Biochemist: A loop proline sits amid the target site, with several binder side chains around it. The target is the sulfurtransferase TusA from Actinomycetes, and the binder is a nanobody, numbered sequentially rather than by an antibody scheme.

Target: MTGPDEVTRPAAPTAPAEVLDCRGQRCPLPVIGLARRLPELPVGAVLRVLADDPAAAVDIPAWCRMRGQEFVAAHSEGPGYEVRRTH

Starting binder: EVQVVESGGGLVQPGGSLRLSCAASGFTSGLEWSFIAWYRQAPGNQHERVAIILFHGMIAYPDSVKGRFTISRDNAKNTGYLQMNSLKSEDTAVYYCARGVVDEDRLKADEYWGQGTQVTVSS

Computed backbone of the complex, before any changes:
Amino acid sequence: MTGPDEVTRPAAPTAPAEVLDCRGQRCPLPVIGLARRLPELPVGAVLRVLADDPAAAVDIPAWCRMRGQEFVAAHSEGPGYEVRRTH
Amino acid sequence: EVQVVESGGGLVQPGGSLRLSCAASGFTSGLEWSFIAWYRQAPGNQHERVAIILFHGMIAYPDSVKGRFTISRDNAKNTGYLQMNSLKSEDTAVYYCARGVVDEDRLKADEYWGQGTQVTVSS
Repeated sequence: MTGPDEVTRPAAPTAPAEVLDCRGQRCPLPVIGLARRLPELPVGAVLRVLADDPAAAVDIPAWCRMRGQEFVAAHSEGPGYEVRRTH
Repeated sequence: EVQVVESGGGLVQPGGSLRLSCAASGFTSGLEWSFIAWYRQAPGNQHERVAIILFHGMIAYPDSVKGRFTISRDNAKNTGYLQMNSLKSEDTAVYYCARGVVDEDRLKADEYWGQGTQVTVSS
């Protein structure tokens, strides 16, 4: 039930375990960096990928769908995408 | 010397289909961290990427073509493909294939582009 009051969302993931800075890189470089780095983190961890190429908004969710990882968020206050390692 | 050649363009009616090919020589398909991407450019517009496939099989499409275009590859033939179905007049453009290898140490991609193949969708 939504109303004029703030809607309580499901618990958001905790702060990201690591930031991968891919700003200045053209796609598909941010996705390649994501693909290399995420397996190095523990299962359940969140990786925040910083990317300013507009194609990252297409590529990162597509990579998550293909690999069965969780696309957590595109943050509104920066060029960040959060991905959770699920396995 | 790496060479990339597109083929398969042509004139087609709305609702029709075309299959574009992207043949490469001097380039080893299936290299880790390689990719094939298709771009298109209509007069007066910037290049628009319409499909990409990465070495591990990640595929992405923008909303403008999702569900209508399918990228694939045949590593044995060193060739990529773009199947374009349900074509619309707004798909009219020169289509370019870009083949790339990412230099992991420098976080750079070396990209090789073909000269393009014209696709015209007209009644």

Structural biologist: That is target Pro28. Nearby helices present hydrophobic residues, including Leu29, Ile32 and Met66, and the site also offers Arg26, Arg36 and Asp59. Every structure and outcome we discuss is computed, and none is measured.

Biochemist: Does the binder substitution His56Ile, in CDR2, gain or lose affinity?

Structural biologist: It gains predicted affinity. Histidine lies against target Arg67 and hydrogen-bonds to it. Isoleucine has a backbone hydrogen bond to Arg67 and rests on target Met66, whose nonpolar side chain probably suits a branched hydrocarbon. This candidate becomes the parent sequence, the best so far and our basis for comparison.

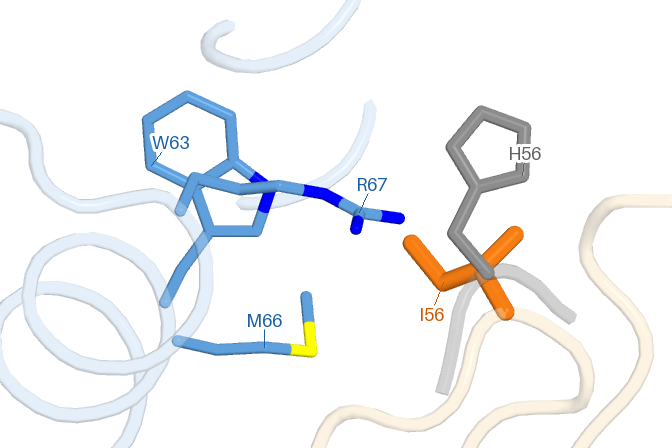
His56Ile with target Trp63, Met66 and Arg67; close-ups show the old side chain gray, the new orange and target residues blue. Throughout, dashed lines are the polar contacts of just the one model drawn; some don't hold up in repeat predictions, and the text doesn't count them.

Biochemist: Could Glu104Asp, in CDR3, give a tighter hold?

Structural biologist: No, the modelled hold stays similar. Glutamate lies along target Arg36, while aspartate, a methylene shorter, only grazes it. An unfavorable pairing of binder Lys66 with target Arg65 also disappears. The retained negative charge may be sufficient here, and the parent sequence keeps Glu104.

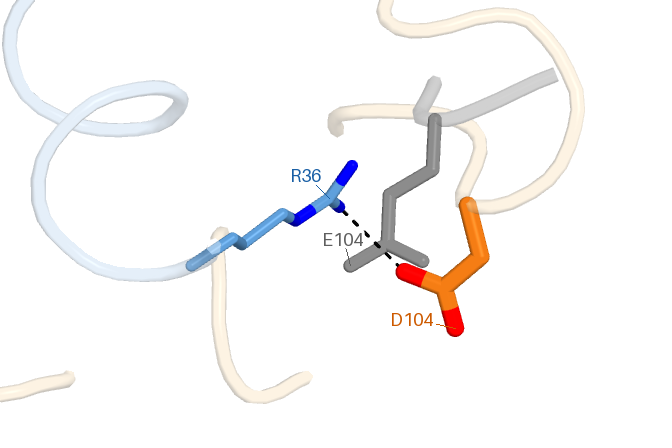
Glu104Asp with target Arg36.

Biochemist: Which way does binding move with Ile59Leu, in CDR2?

Structural biologist: Neither way, in the prediction. Both isomers just brush target Ala62, so moving the branch point presumably changes little that the target meets. Ile59 stays.

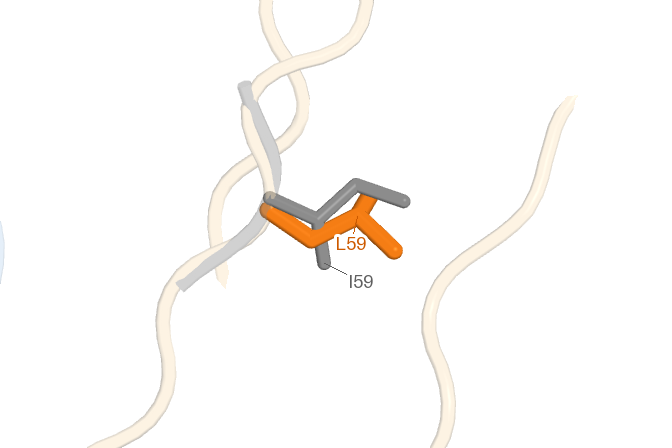
Ile59Leu, with no target residue close enough to draw.

Biochemist: Should Lys108Glu, in CDR3, go into affinity maturation?

Structural biologist: It is optional, as computed binding seems unaffected. Either residue makes only glancing contact with target Leu29. An acid might seem attractive for a site bearing arginines, but this one finds no charged partner, and it is not carried forward.

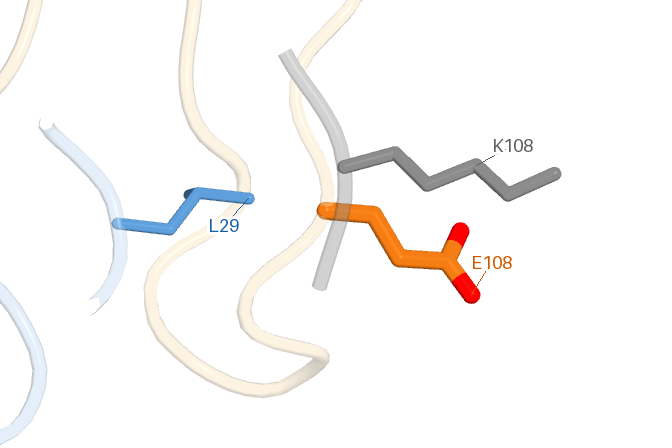
Lys108Glu with target Leu29.

Biochemist: What is the expected effect of Phe35Met, in CDR1?

Structural biologist: It is expected to diminish binding. Both side chains sit against target Pro28, so the partner is unchanged. Proline rings often stack well on aromatic faces, and I infer that flexible methionine offers a poorer seat. Phe35 remains.

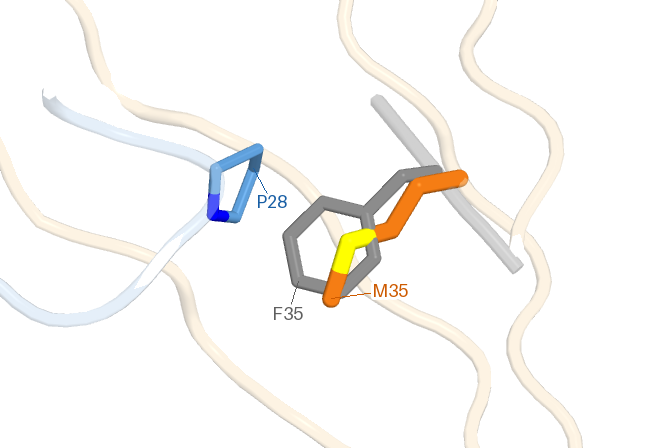
Phe35Met with target Pro28.

Biochemist: Is Phe55Asn, in CDR2, predicted to improve on the parent sequence?

Structural biologist: Yes, it is a predicted improvement. Neither residue touches the target consistently, so direct contacts don't explain it. Binder Lys66 is no longer close to the like charge of target Arg65, but that also happens with Glu104Asp, without benefit. Asn55 joins Ile56 in the parent sequence.

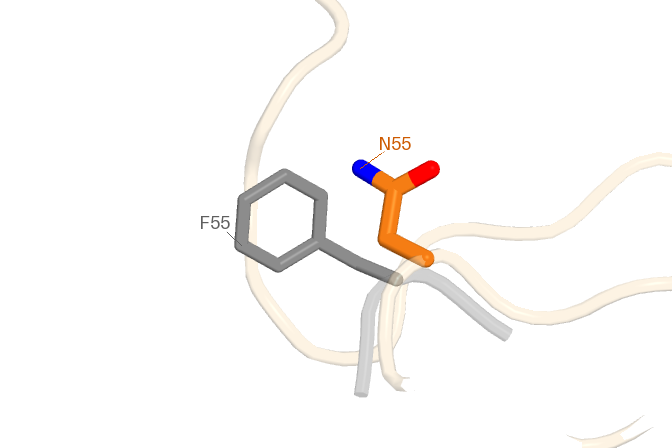
Phe55Asn, with no target residue near enough to show.

Biochemist: Does Phe35Val gain or lose affinity against that new parent?

Structural biologist: It loses a great deal of predicted affinity. Valine still reaches target Pro28, but offers a much smaller surface than phenylalanine. Together with methionine, it suggests that hydrophobicity alone is insufficient and the broad, flat ring matters. We keep Phe35.

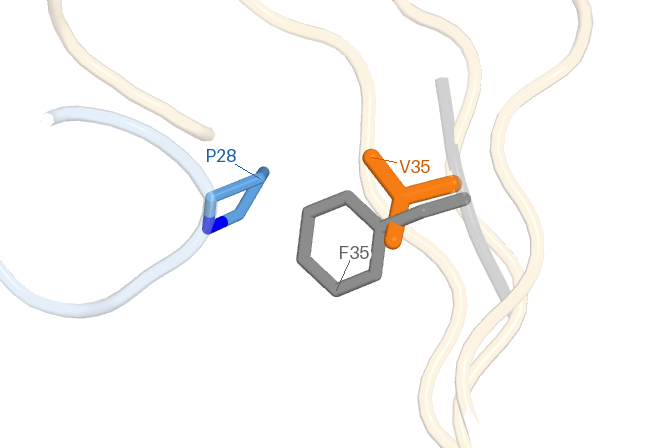
Phe35Val with target Pro28.

Biochemist: Could Ala109Ile, in CDR3, tighten the hold?

Structural biologist: Yes, the modelled hold is tighter. Alanine scarcely reaches target Leu29, whereas isoleucine nestles against both Leu29 and Arg26, probably filling unused space. Elsewhere, binder Leu107 meets target Gln25, and binder Glu104 loses a backbone hydrogen bond to target Arg36. Ile109 enters the parent sequence.

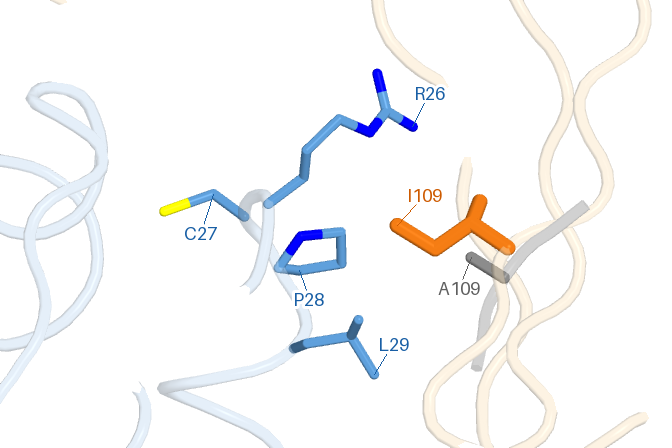
Ala109Ile with target Arg26, Cys27, Pro28 and Leu29.

Biochemist: In which direction does Glu111Asp, also in CDR3, move binding?

Structural biologist: There is no clear predicted shift. Both acids form a salt bridge with target Arg26, suggesting that charge matters more than length. Other contacts are traded: binder Tyr39 gains a hydrogen bond to Arg26, for instance, while binder Ile52 leaves target Pro28. Glu111 stays.

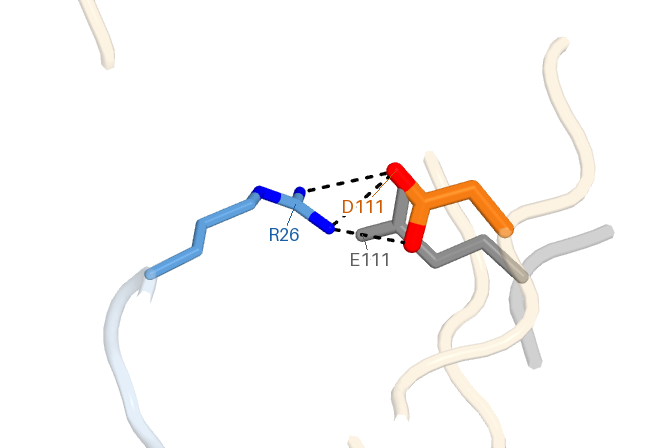
Glu111Asp with target Arg26.

Biochemist: Should Ile109Trp be taken forward?

Structural biologist: No, it seems to undermine predicted binding severely. Tryptophan keeps contact with target Leu29 but gives up Arg26, while binder Val102 and Leu107 come away from target Leu29 and Gln25, respectively. I infer a space that alanine underfills and a rigid indole overfills. Isoleucine is retained.

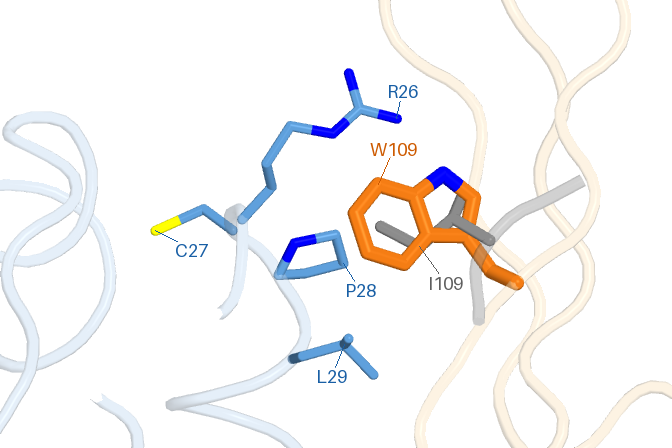
Ile109Trp with target Arg26, Cys27, Pro28 and Leu29.

Biochemist: What should I expect from Gly57Arg, in CDR2?

Structural biologist: Essentially no effect on binding is expected. Glycine skims target Met66, while arginine brings its positive charge near target Arg67. That repulsion may be offset by binder Leu54 reaching target Ile32. Binder Ile59 also takes over from binder Met58 against Met66. The parent sequence is unchanged.

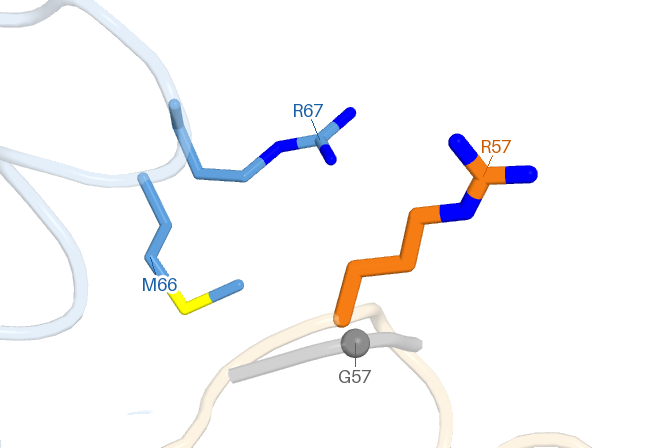
Gly57Arg with target Met66 and Arg67.

Biochemist: Would the Leu54Trp candidate, altered in CDR2, be an improvement?

Structural biologist: No, it is predicted to be a large step backward. Leucine rests on target Pro28, and tryptophan reaches Ile32 as well. However, binder Met58, Val102 and Leu107 lose their respective contacts with target Val31, Leu29 and Gln25. Although binder Ile109 picks up Pro28, the added bulk probably disturbs the wider fit. Leu54 stays.

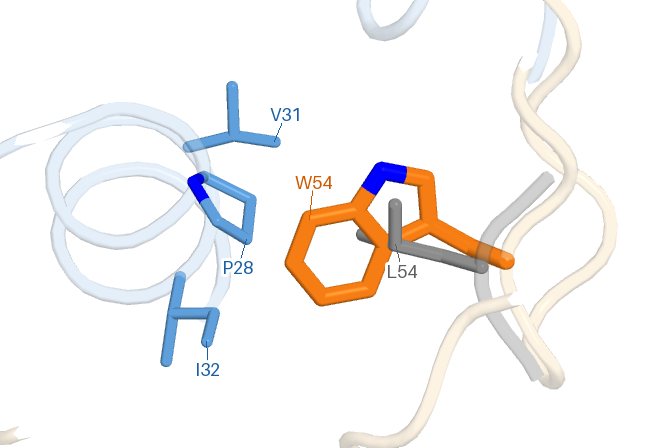
Leu54Trp with target Pro28, Val31 and Ile32.

Biochemist: Does Leu54Asp gain or lose affinity?

Structural biologist: It loses heavily in computed affinity. Aspartate gives up leucine's contact with target Pro28 and only brushes Val31, and binder Leu107 leaves target Gln25. A carboxylate is costly to strip of water, and this nonpolar patch likely offers nothing in return. The candidate is set aside.

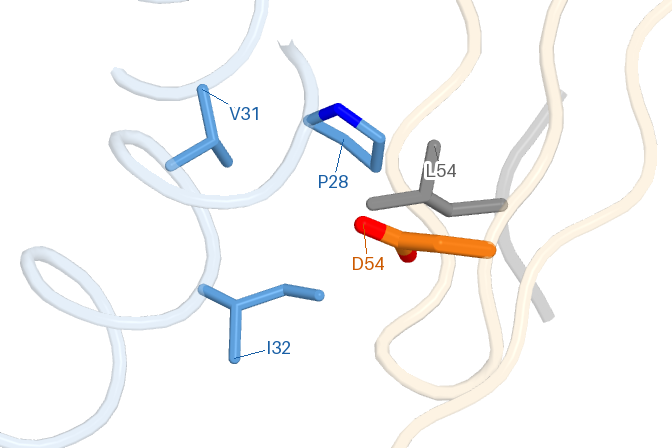
Leu54Asp with target Pro28, Val31 and Ile32.

Biochemist: Could Gly57Ser make the grip tighter?

Structural biologist: No, the predicted grip is much the same. Serine extends glycine's faint contact with target Met66 to Trp63 and Arg67. As with arginine, binder Leu54 gains target Ile32 while binder Met58 loses Met66, perhaps an even exchange. We keep glycine.

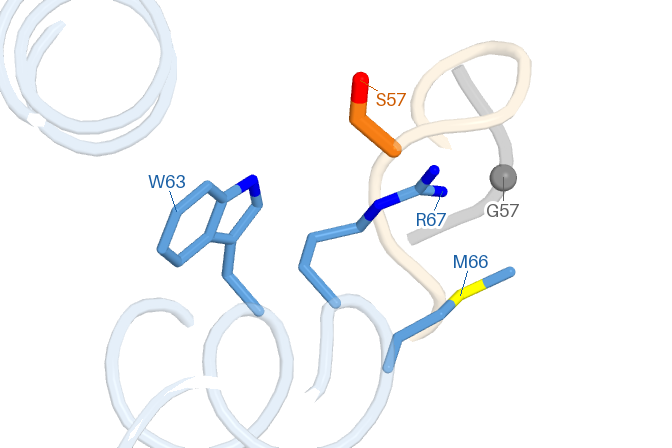
Gly57Ser with target Trp63, Met66 and Arg67.

Biochemist: Which way does binding go with Leu31Ser, in the binder's CDR1?

Structural biologist: Upward: predicted binding improves. Neither residue has a lasting target contact, so the effect is presumably indirect. Binder Trp33 gains target Val31, and binder Glu104 meets target Ile32 and recovers its backbone hydrogen bond to Arg36. Binder Val102 and Leu107 lose contacts, however, so the cause is uncertain. Ser31 goes into the parent sequence.

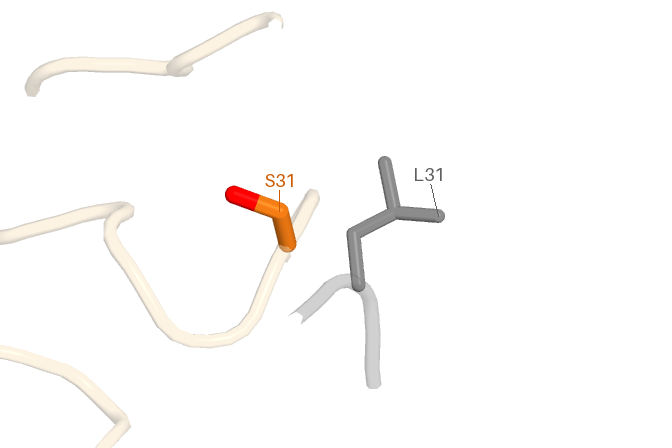
Leu31Ser, with no target residue within drawing range.

Biochemist: Does Tyr61Phe, in CDR2, belong in a maturation round?

Structural biologist: It is optional, with modelled binding apparently unchanged. Either ring makes only marginal contact with target Val58, and the hydroxyl seems to contribute little. Tyr61 remains.

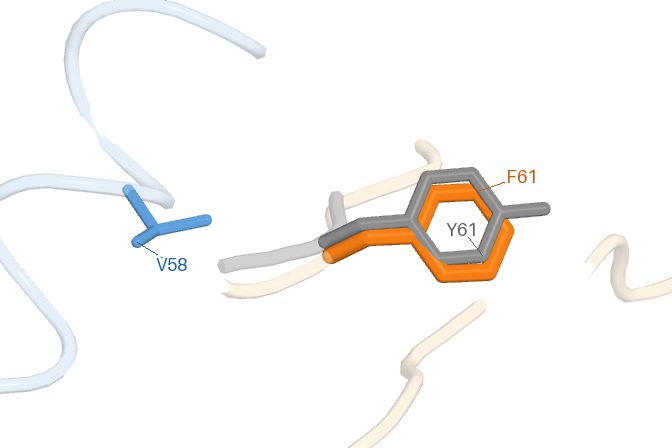
Tyr61Phe with target Val58.

Biochemist: What is the expected effect of Leu54Asp now that the parent sequence carries Ser31?

Structural biologist: It is expected to diminish binding greatly. Leucine's contact with target Pro28 goes, and aspartate finds no stable partner. Binder Val102 regains target Ile32, evidently without compensating. A penalty in both backgrounds suggests a local chemical mismatch, and Leu54 is kept.

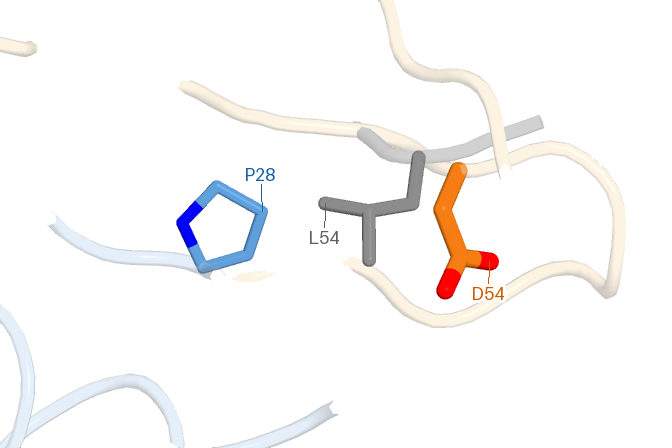
Leu54Asp with target Pro28.

Biochemist: Is Asp105Glu, in CDR3, predicted to be an improvement?

Structural biologist: No, it comes out roughly equal. Aspartate forms a salt bridge with target Arg36, whereas glutamate has no persistent contact, and binder Glu104 loses its backbone hydrogen bond to that arginine. The contacts don't explain the tolerance, though salt bridges exposed to water often contribute little. Asp105 stays.

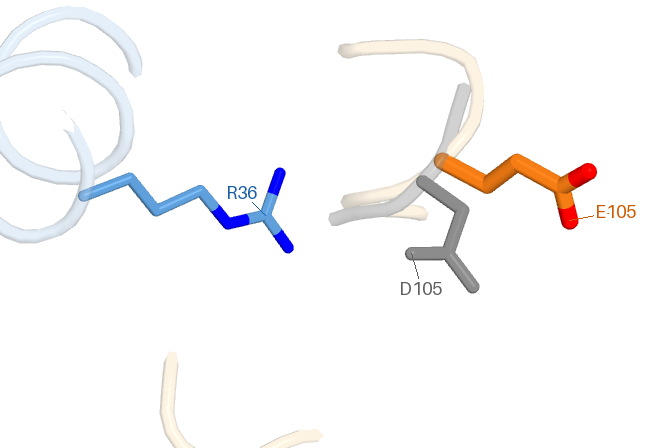
Asp105Glu with target Arg36.

Biochemist: Does Ile59Thr gain or lose affinity?

Structural biologist: Neither; predicted affinity is conserved. Isoleucine lightly touches target Ala62 and Arg65, and threonine just Ala62. Binder Lys66 approaches Arg65 and binder Met58 leaves target Val31, at no evident cost. As with leucine, the position appears peripheral, and Ile59 is retained.

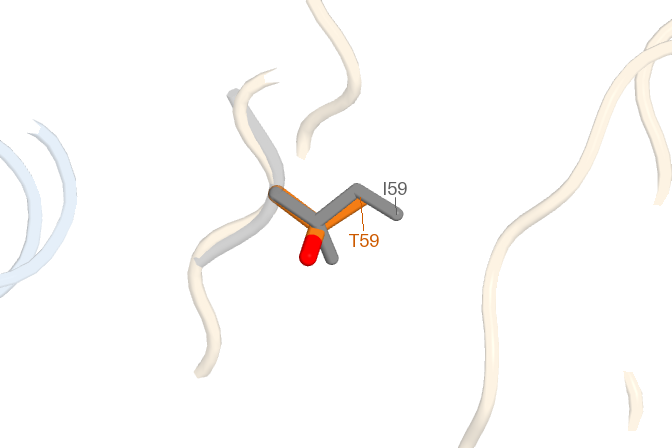
Ile59Thr, with no target residue close enough to appear.

Biochemist: Which candidate is best overall?

Structural biologist: Leu31Ser/Phe55Asn/His56Ile/Ala109Ile. It is predicted to bind far better than the start, and its interface is modelled with confidence.

Its sequence is: EVQVVESGGGLVQPGGSLRLSCAASGFTSGSEWSFIAWYRQAPGNQHERVAIILNIGMIAYPDSVKGRFTISRDNAKNTGYLQMNSLKSEDTAVYYCARGVVDEDRLKIDEYWGQGTQVTVSS

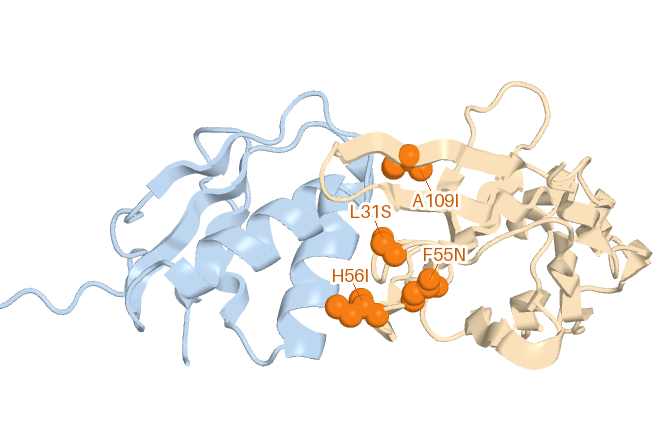
The final complex, with the target pale blue, the binder pale orange and side chains that differ from the start as orange spheres.

Biochemist: So what does this target want from a binder?

Structural biologist: The predictions favor a closely fitted hydrophobic core. Binder Phe35, Ile52 and Leu54 surround target Pro28, with an aromatic ring preferred at 35 and a medium aliphatic side chain at 54. Isoleucine suits position 56, against target Met66, and position 109, against target Leu29. Binder Trp33 and Met58 cover more of the helical surface, although no substitution tests them.

Around that core, the models pair opposite charges: binder Glu111 with target Arg26, binder Glu104 and Asp105 with target Arg36, and binder framework Arg49 with target Asp59. Either acid is tolerated at 104, 105 or 111, and the substitutions at 57, 59, 61 and 108 make little difference. Serine at binder position 31 and asparagine at 55 are favored over the larger hydrophobic residues they replace, apparently indirectly.

The predictions argue against trading the ring at 35 for methionine or valine, putting aspartate at 54 beside the proline, or crowding 54 or 109 with tryptophan.